A tryptophan in a loop, with a second tryptophan just along the chain, was the landmark of this site on a JAB domain-containing protein. Beside that loop ran a helical stretch offering leucines and a proline, with charged residues around the edges.

The target had this sequence: MPQLREYLTPGEERVGFILRSGEIVEVKNVCEKPEEGFEVSGDDLLKHLPEIVGTWHTHPSGSSNLSMEDMAGFLNWPDWEHFIVGQDGVTRYVVSEGDLLVA

The starting design was a 65-residue minibinder: RPKFKLQIFIGEFLRIRNSNLSPEEKRRDIRKLIPEIREYIREDGDDEEQIERLIEILEEYLAQL

Folding the sequences together gives this model.
């Protein structure tokens, strides 16, 4: 998903979905501290839920490495692929049997 | 009474869908989840449309099993 690199902008983490059609959708980051994390509203999640096949979010000041907070969130959404966009590029994570794997 | 974010129920659905359970077991678990969602008390801005939409999604999934 190299096209995700263009979402890496300074300041705040950006977040969104990847739909079954291949469409990349950005949603509002509703996190209290959006420069340090991301949160997706229930409204945005429900709107896209039947079509979501993956998530993406950006680390504007860091790498595409998985944080502990990211891990906890991704383990709650095991059916999807998860992409992190950092200064080093884009890394894809999948949930397998309660673990996160770089794929 | 404890408040539940709607996202907790979405997470439960995704865990059921991604599980190694048989279609019949998935059907049973989804059918248990629906009344729990209907009993959810909306105190933090969740609205009836969100609850109805989630239940609709679960019922569509049941129909596809």
């Amino acid at each position: 998903m190299p096209q995700l690199r263009e979402y890496l902008t300074p300041g705040e983490e950006r977040v969104g979905f990847i739909l079954r059609s291949g469409e990349i959708v950005e949603v509002k980051n509703v996190c209290e501290k959006p420069e340090e994390g991301f949160e997706v509203s229930g409204d945005d999640l429900l709107k896209h839920l039947p079509e979501i096949v993956g998530t993406w979010h950006t680390h504007p000041s860091g790498s595409s490495n998985l944080s502990m907070e990211d891990m906890a969130g991704f383990l709650n959404w095991p059916d999807w692929e998860h992409f992190i966009v950092g200064q080093d590029g884009v890394t894809r994570y999948v949930v397998s049997e309660g673990d996160l794997l770089v794929a | 009474r404890p408040k539940f974010k709607l996202q907790i129920f979405i997470g439960e659905f995704l865990r059921i869908r991604n599980s190694n359970l048989s279609p019949e077991e998935k059907r049973r678990d989804i059918r248990k989840l629906i009344p729990e969602i209907r009993e959810y008390i909306r105190e933090d801005g969740d609205d009836e449309e969100q609850i109805e939409r989630l239940i609709e999604i679960l019922e569509e999934y049941l129909a596809q099993l």

Every structure here was predicted, and every effect came from a model's assessment of the interface, so nothing was measured.

At the start, the binder's first helix laid Leu6, Ile10 and Phe13 against the target's leucine patch of Leu45, Leu46 and Leu49, and set Leu14 against those tryptophans, Trp77 and Trp80. Its third helix brought Gln50, Leu54 and Ile57 alongside the target's helical stretch. Each variant was made from the best design so far, which we will call the reference.

The first variant combined Ile10 to Phe with Leu14 to Tyr, and it scored far below the reference. Ile10 had rested on the target's leucines and Leu14 on its tryptophans. With aromatic rings at both positions, the binder could no longer be placed reliably. The rings may have been too bulky, though the blame could not be divided between them.

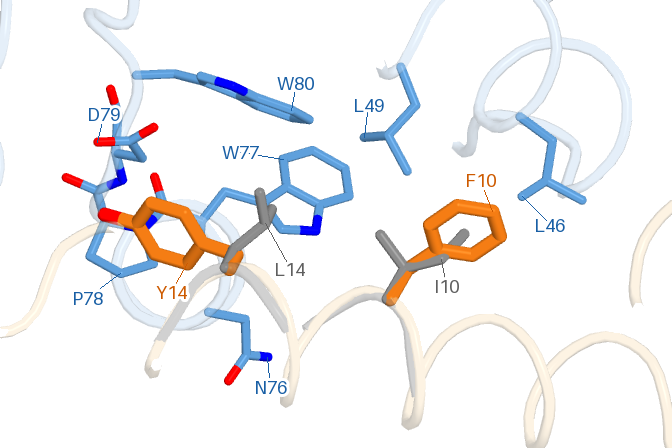
Ile10 to Phe and Leu14 to Tyr laid onto the earlier pose, with old side chains gray, new ones orange, and target residues including Leu46, Leu49, Trp77 and Trp80 blue. Here and below, any dashes link polar atoms that lie close in one sampled model; a bond that most other predictions lack is treated as absent in the text.

Next came Gly11 to Gln, in the first helix, and the modelled interface improved greatly. Glycine had only grazed the target's Asn76. Glutamine hydrogen-bonded to that residue's backbone and lay against Trp77, probably because it had both the length to reach the loop and an amide to bond with it. Nearby, binder Ile10 gained contact with target Trp77, and binder Leu14 with target Leu49. The binder's Arg17 traded a salt bridge with target Asp79 for a hydrogen bond to the backbone of target Pro50. This variant became the reference.

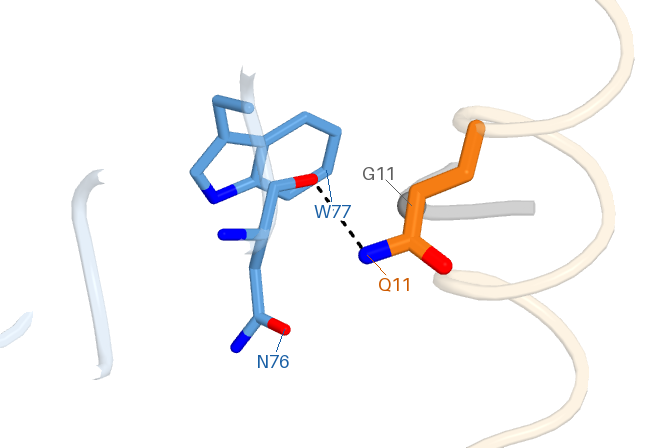
Gly11 to Gln, with target Asn76 and Trp77.

Arg17 to Phe, farther along that helix, was predicted to be harmful. The ring settled on the target's Pro50 but could not donate arginine's hydrogen bond, and binder Ile57 came away from target Leu49 and Pro50. The new nonpolar contact apparently did not repay those losses.

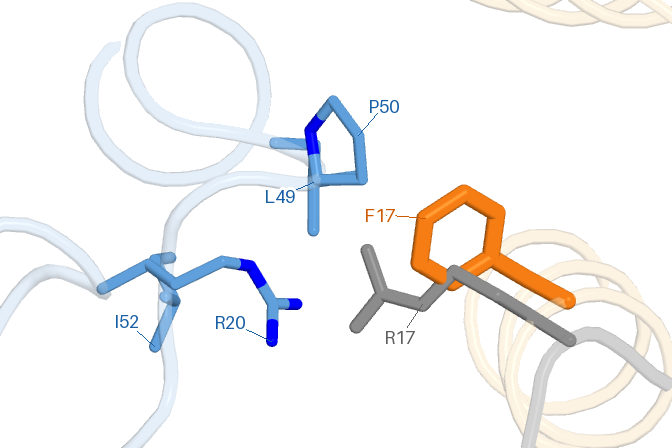
Arg17 to Phe, with target Arg20, Leu49, Pro50 and Ile52.

With Ile10 to His, the modelled interface deteriorated sharply. Isoleucine had touched the target's Leu45, Leu46, Leu49 and Trp77, whereas histidine left no dependable binding arrangement. A polar ring is a poor match for such greasy surroundings. Together with the earlier phenylalanine variant, this suggested a preference for a compact aliphatic side chain.

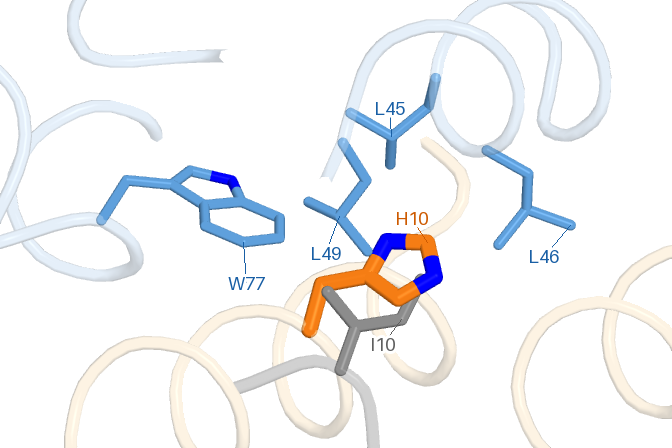
Ile10 to His, with target Leu45, Leu46, Leu49 and Trp77.

Over on the third helix, Arg53 to Thr was predicted to be tolerated. Arginine had only brushed the target's Leu46 and Lys47, and threonine sat against Leu46. That closer contact brought no clear advantage, so the reference stayed.

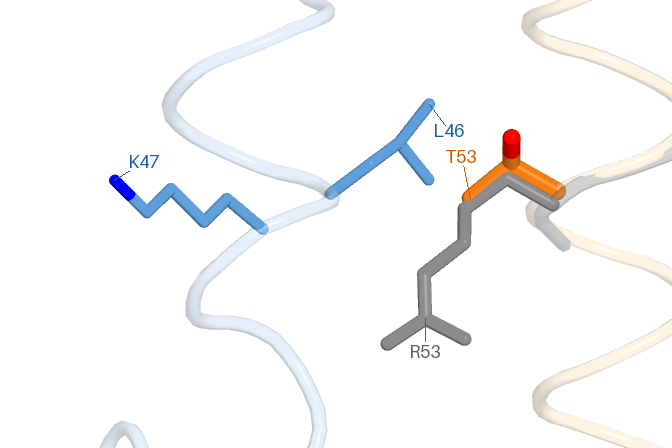
Arg53 to Thr, with target Leu46 and Lys47.

Next door, Leu54 to Ala scored about level with the reference and was not kept. Shortening the side chain removed most of its contact with target Leu46, while binder Arg53 found hydrogen bonds to the backbone of target Leu46 and Lys47. Either those bonds compensated, or the leucine had contributed little.

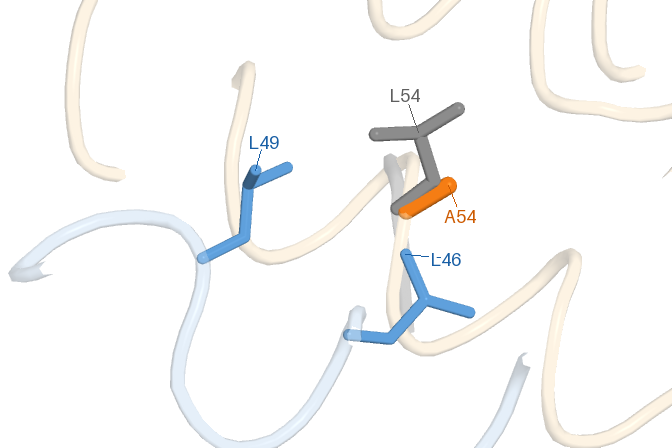
Leu54 to Ala, with target Leu46 and Leu49.

Leu14 to Met together with Leu54 to Ile was predicted to be severely damaging. Isoleucine still met target Leu46. Methionine stayed on the target's tryptophans but exchanged Leu49 for Asp79. Binder Phe13 also lost target Leu49, and binder Arg17 lost its backbone hydrogen bond. Since position 54 had accepted alanine, suspicion fell on the longer, more flexible methionine. Still, isoleucine branches close to the backbone and could have had a cost of its own.

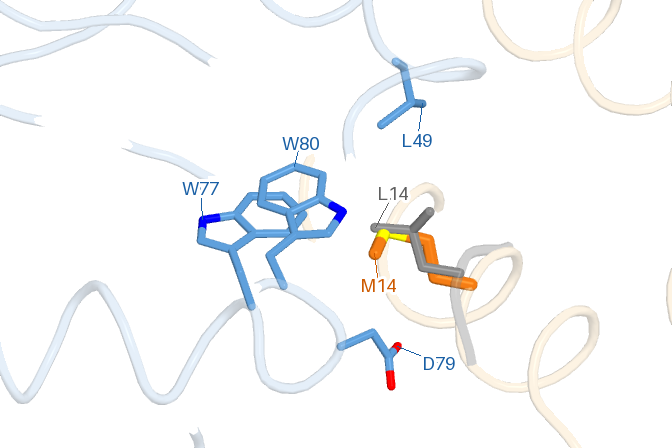
Leu14 to Met, with target Leu49, Trp77, Asp79 and Trp80.

Pairing Arg15 to His with Arg53 to Lys was predicted to be harmless, and the reference stood. Histidine, like the arginine before it, hardly reached target Asp79, while lysine leaned on target Leu46. Both positions looked peripheral.

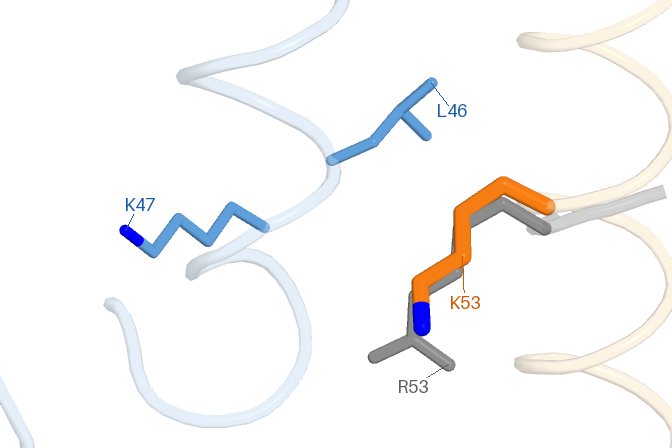
Arg53 to Lys, with target Leu46 and Lys47.

Gln11 to Ala scored below the reference. The hydrogen bond to target Asn76 disappeared, and only faint contact with Asn76 and Trp77 remained. Binder Gln7 moved against Asn76 without making up the difference. So glutamine's advantage over glycine probably went beyond stabilizing the helix, which alanine also does well, and depended on reaching the target.

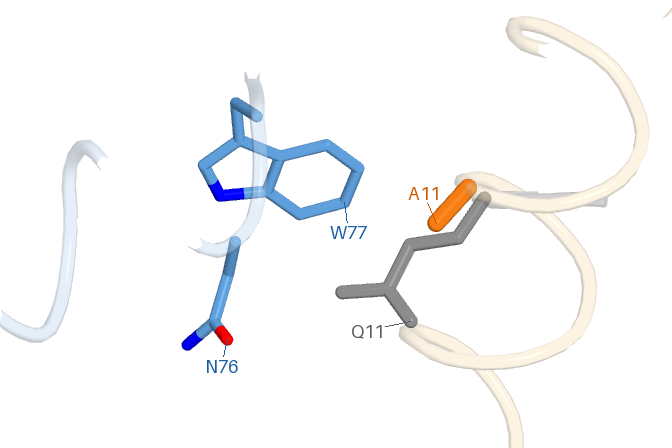
Gln11 to Ala, with target Asn76 and Trp77.

On changing Phe13 to Trp, in the first helix, the modelled interface deteriorated. The larger ring kept its hold on target Leu49 and added Pro50, but binder Ile10 lost target Leu46, and binder Leu14 lost target Leu49. One reading is that tryptophan enlarged its own footprint by crowding its neighbours.

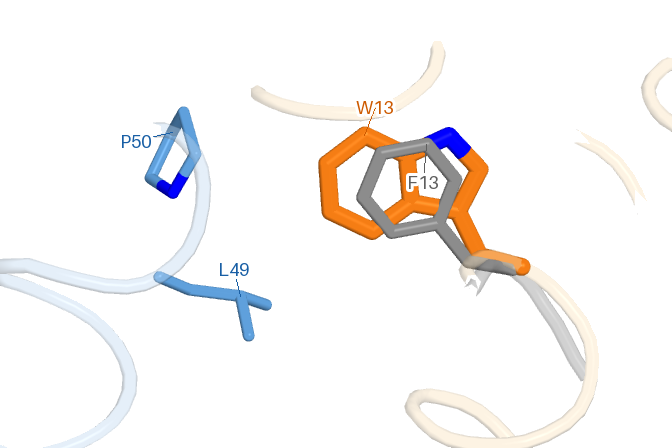
Phe13 to Trp, with target Leu49 and Pro50.

Gln7 to Arg was predicted to be neutral and was not carried forward. Both side chains lay against target Trp77. Each has a run of methylene groups, which may have been all that this contact required.

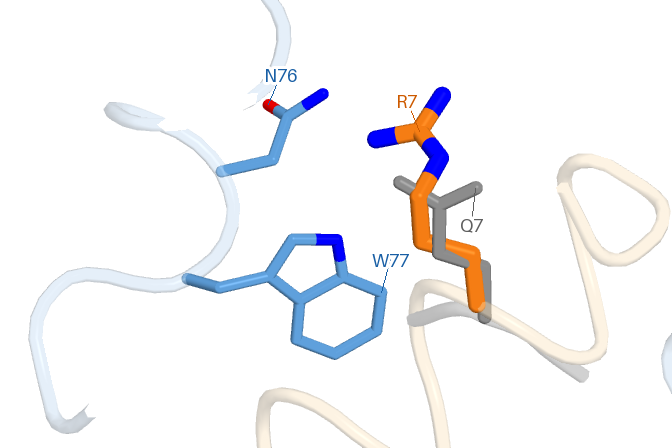
Gln7 to Arg, with target Asn76 and Trp77.

Ile57 to Phe, in the third helix, scored far below the reference. Isoleucine had fitted against the target's Leu49 and Pro50, and with phenylalanine the prediction gave no trustworthy placement of the binder. Both residues are hydrophobic, so size or shape was the likelier problem, although there were no new contacts to confirm it.

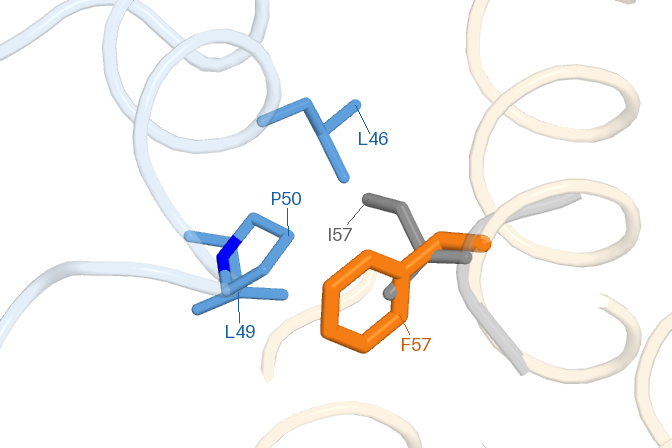
Ile57 to Phe laid onto the earlier pose, with target Leu46, Leu49 and Pro50.

Arg17 to His came with Arg53 to Met, and the pair was predicted to be very harmful. Methionine rested on target Leu46, as the tolerated threonine and lysine had. Histidine bonded to target Arg20 in place of the Pro50 backbone. Meanwhile, binder Asn18 lost its hydrogen bond to target Asp79, and binder Ile57 slid from target Leu49 and Pro50 to Leu46. Neither edit was tested alone, but notice the echo: both variants that replaced Arg17 lost its backbone bond and dislodged Ile57.

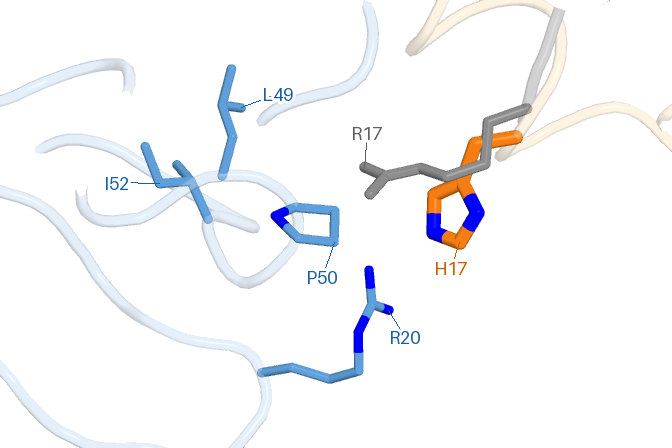
Arg17 to His, with target Arg20, Leu49, Pro50 and Ile52.

Pro2 to Leu came with Phe13 to Tyr, and the pair was predicted to be advantageous. Position 2, in the binder's opening loop, had no consistent target contact before or after, and tyrosine lay on target Leu49 just as phenylalanine had. Binder Arg53 gained hydrogen bonds to the backbone of target Leu46 and Lys47, while binder Arg17 drew near the similarly charged target Arg20. These shifts had also accompanied the neutral Leu54 to Ala, so the contacts did not explain the gain, and neither edit could claim it alone. Both went into the new reference.

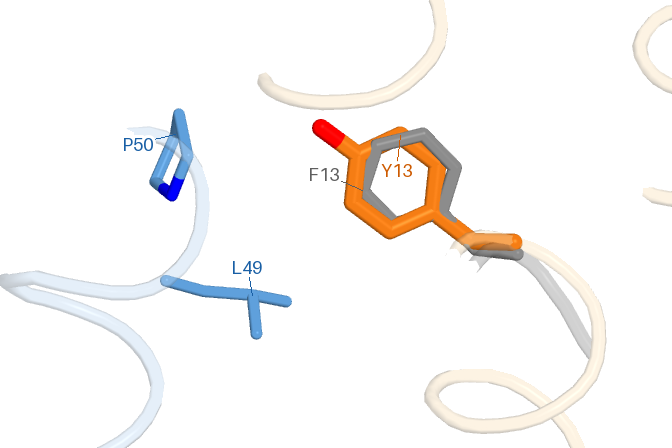
Phe13 to Tyr, with target Leu49 and Pro50.

In the binder's third helix, Glu49 to Gly with Gln50 to Glu left the modelled interface about as good as before. Binder position 49 stayed out of regular contact. Gln50 had hydrogen-bonded to target Asp43 and touched Leu46; glutamate bonded to the Asp43 backbone and touched target Gly42 and Leu46. Binder Arg53 gave up its earlier contacts for a salt bridge with Asp43, perhaps an even trade. The reference was unchanged.

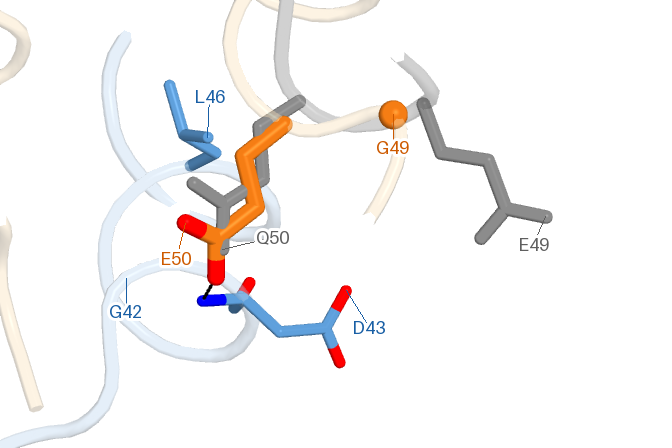
Gln50 to Glu and Glu49 to Gly, with target Gly42, Asp43 and Leu46.

Gln7 to Asn with Gln50 to His was predicted to be tolerated. Asparagine kept the contact with target Trp77, and histidine preserved those with target Asp43 and Leu46. The binder's opening loop picked up target Phe38, Val40 and Trp77, while binder Ile10 lost Leu46 and binder Arg53 lost its backbone bonds. With no net benefit, neither edit was kept.

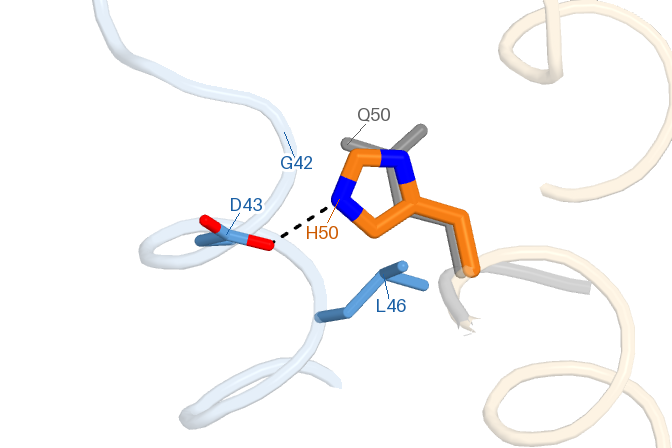
Gln50 to His, with target Gly42, Asp43 and Leu46.

Arg1 to Met, at the tip of the binder's chain, scored about the same as the reference and was set aside. Arginine had made no lasting contact, and methionine merely skimmed target Glu39, Ser41 and Gly42. Hydrogen bonds from binder Asn18 to target Asp79 and from binder Arg53 to target Leu46 dropped out at no evident cost.

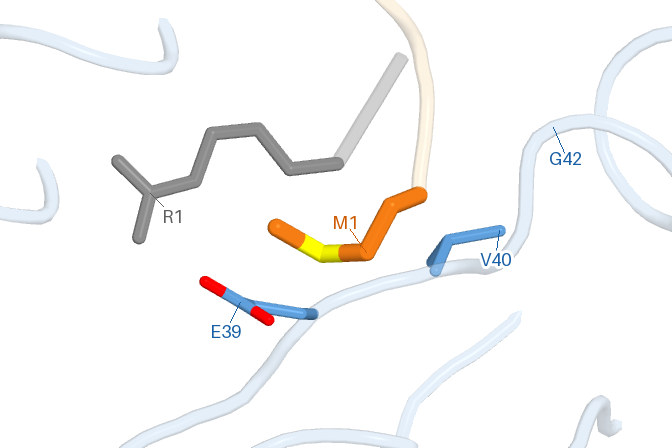
Arg1 to Met, with target Glu39, Val40 and Gly42.

Arg53 to Val was predicted to be harmless, but it did not displace the reference. Valine remained against target Leu46 while giving up arginine's hydrogen bonds to the target backbone. Those bonds seemed to be worth little, as is common at the rim of an interface, where water competes for them.

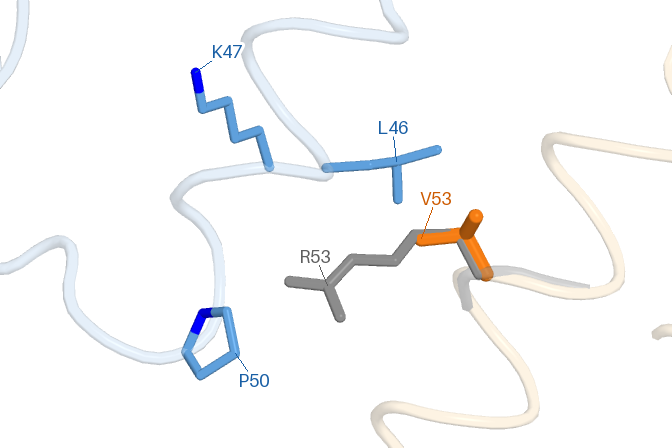
Arg53 to Val, with target Leu46, Lys47 and Pro50.

The best design overall therefore carried Pro2 to Leu, Gly11 to Gln and Phe13 to Tyr. It scored far above the start, and its interface was predicted with confidence.

Its sequence was: RLKFKLQIFIQEYLRIRNSNLSPEEKRRDIRKLIPEIREYIREDGDDEEQIERLIEILEEYLAQL

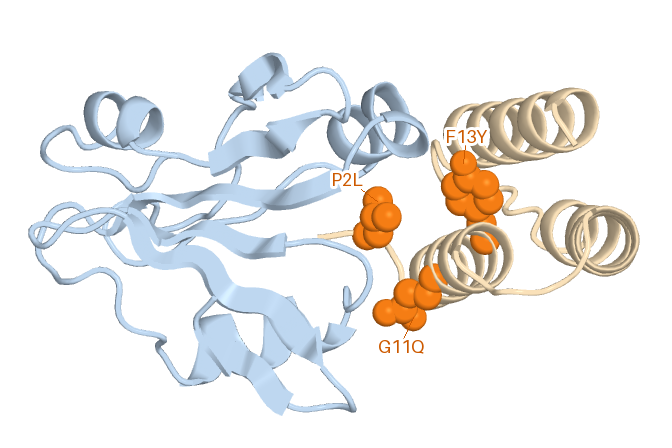
The whole final complex, with the target pale blue, the binder pale orange, and the side chains that differ from the start as orange spheres.

So what did this target want from a binder? The predictions favored an aliphatic core: Ile10 between the target's leucines and Trp77, Leu14 on its tryptophans, and Ile57 on its Leu49 and Pro50. Around that core, they favored long polar side chains able to reach the target's backbone, most clearly Gln11 to Asn76, and probably Arg17 to Pro50. At binder position 13 they preferred a single aromatic ring, with tyrosine seen only alongside Leu2. Binder positions 1, 7, 15, 49, 50 and 53 accepted substitutions, and position 54 accepted alanine.

The predictions argued against rings at binder positions 10 and 57, tryptophan at 13, very short residues at 11, and replacing Arg17. Replacing Leu14 also looked risky, though that evidence came only from paired edits. An extra contact was no guarantee of progress, and the designs that fared best kept the core seated while reaching the backbone of the tryptophan loop.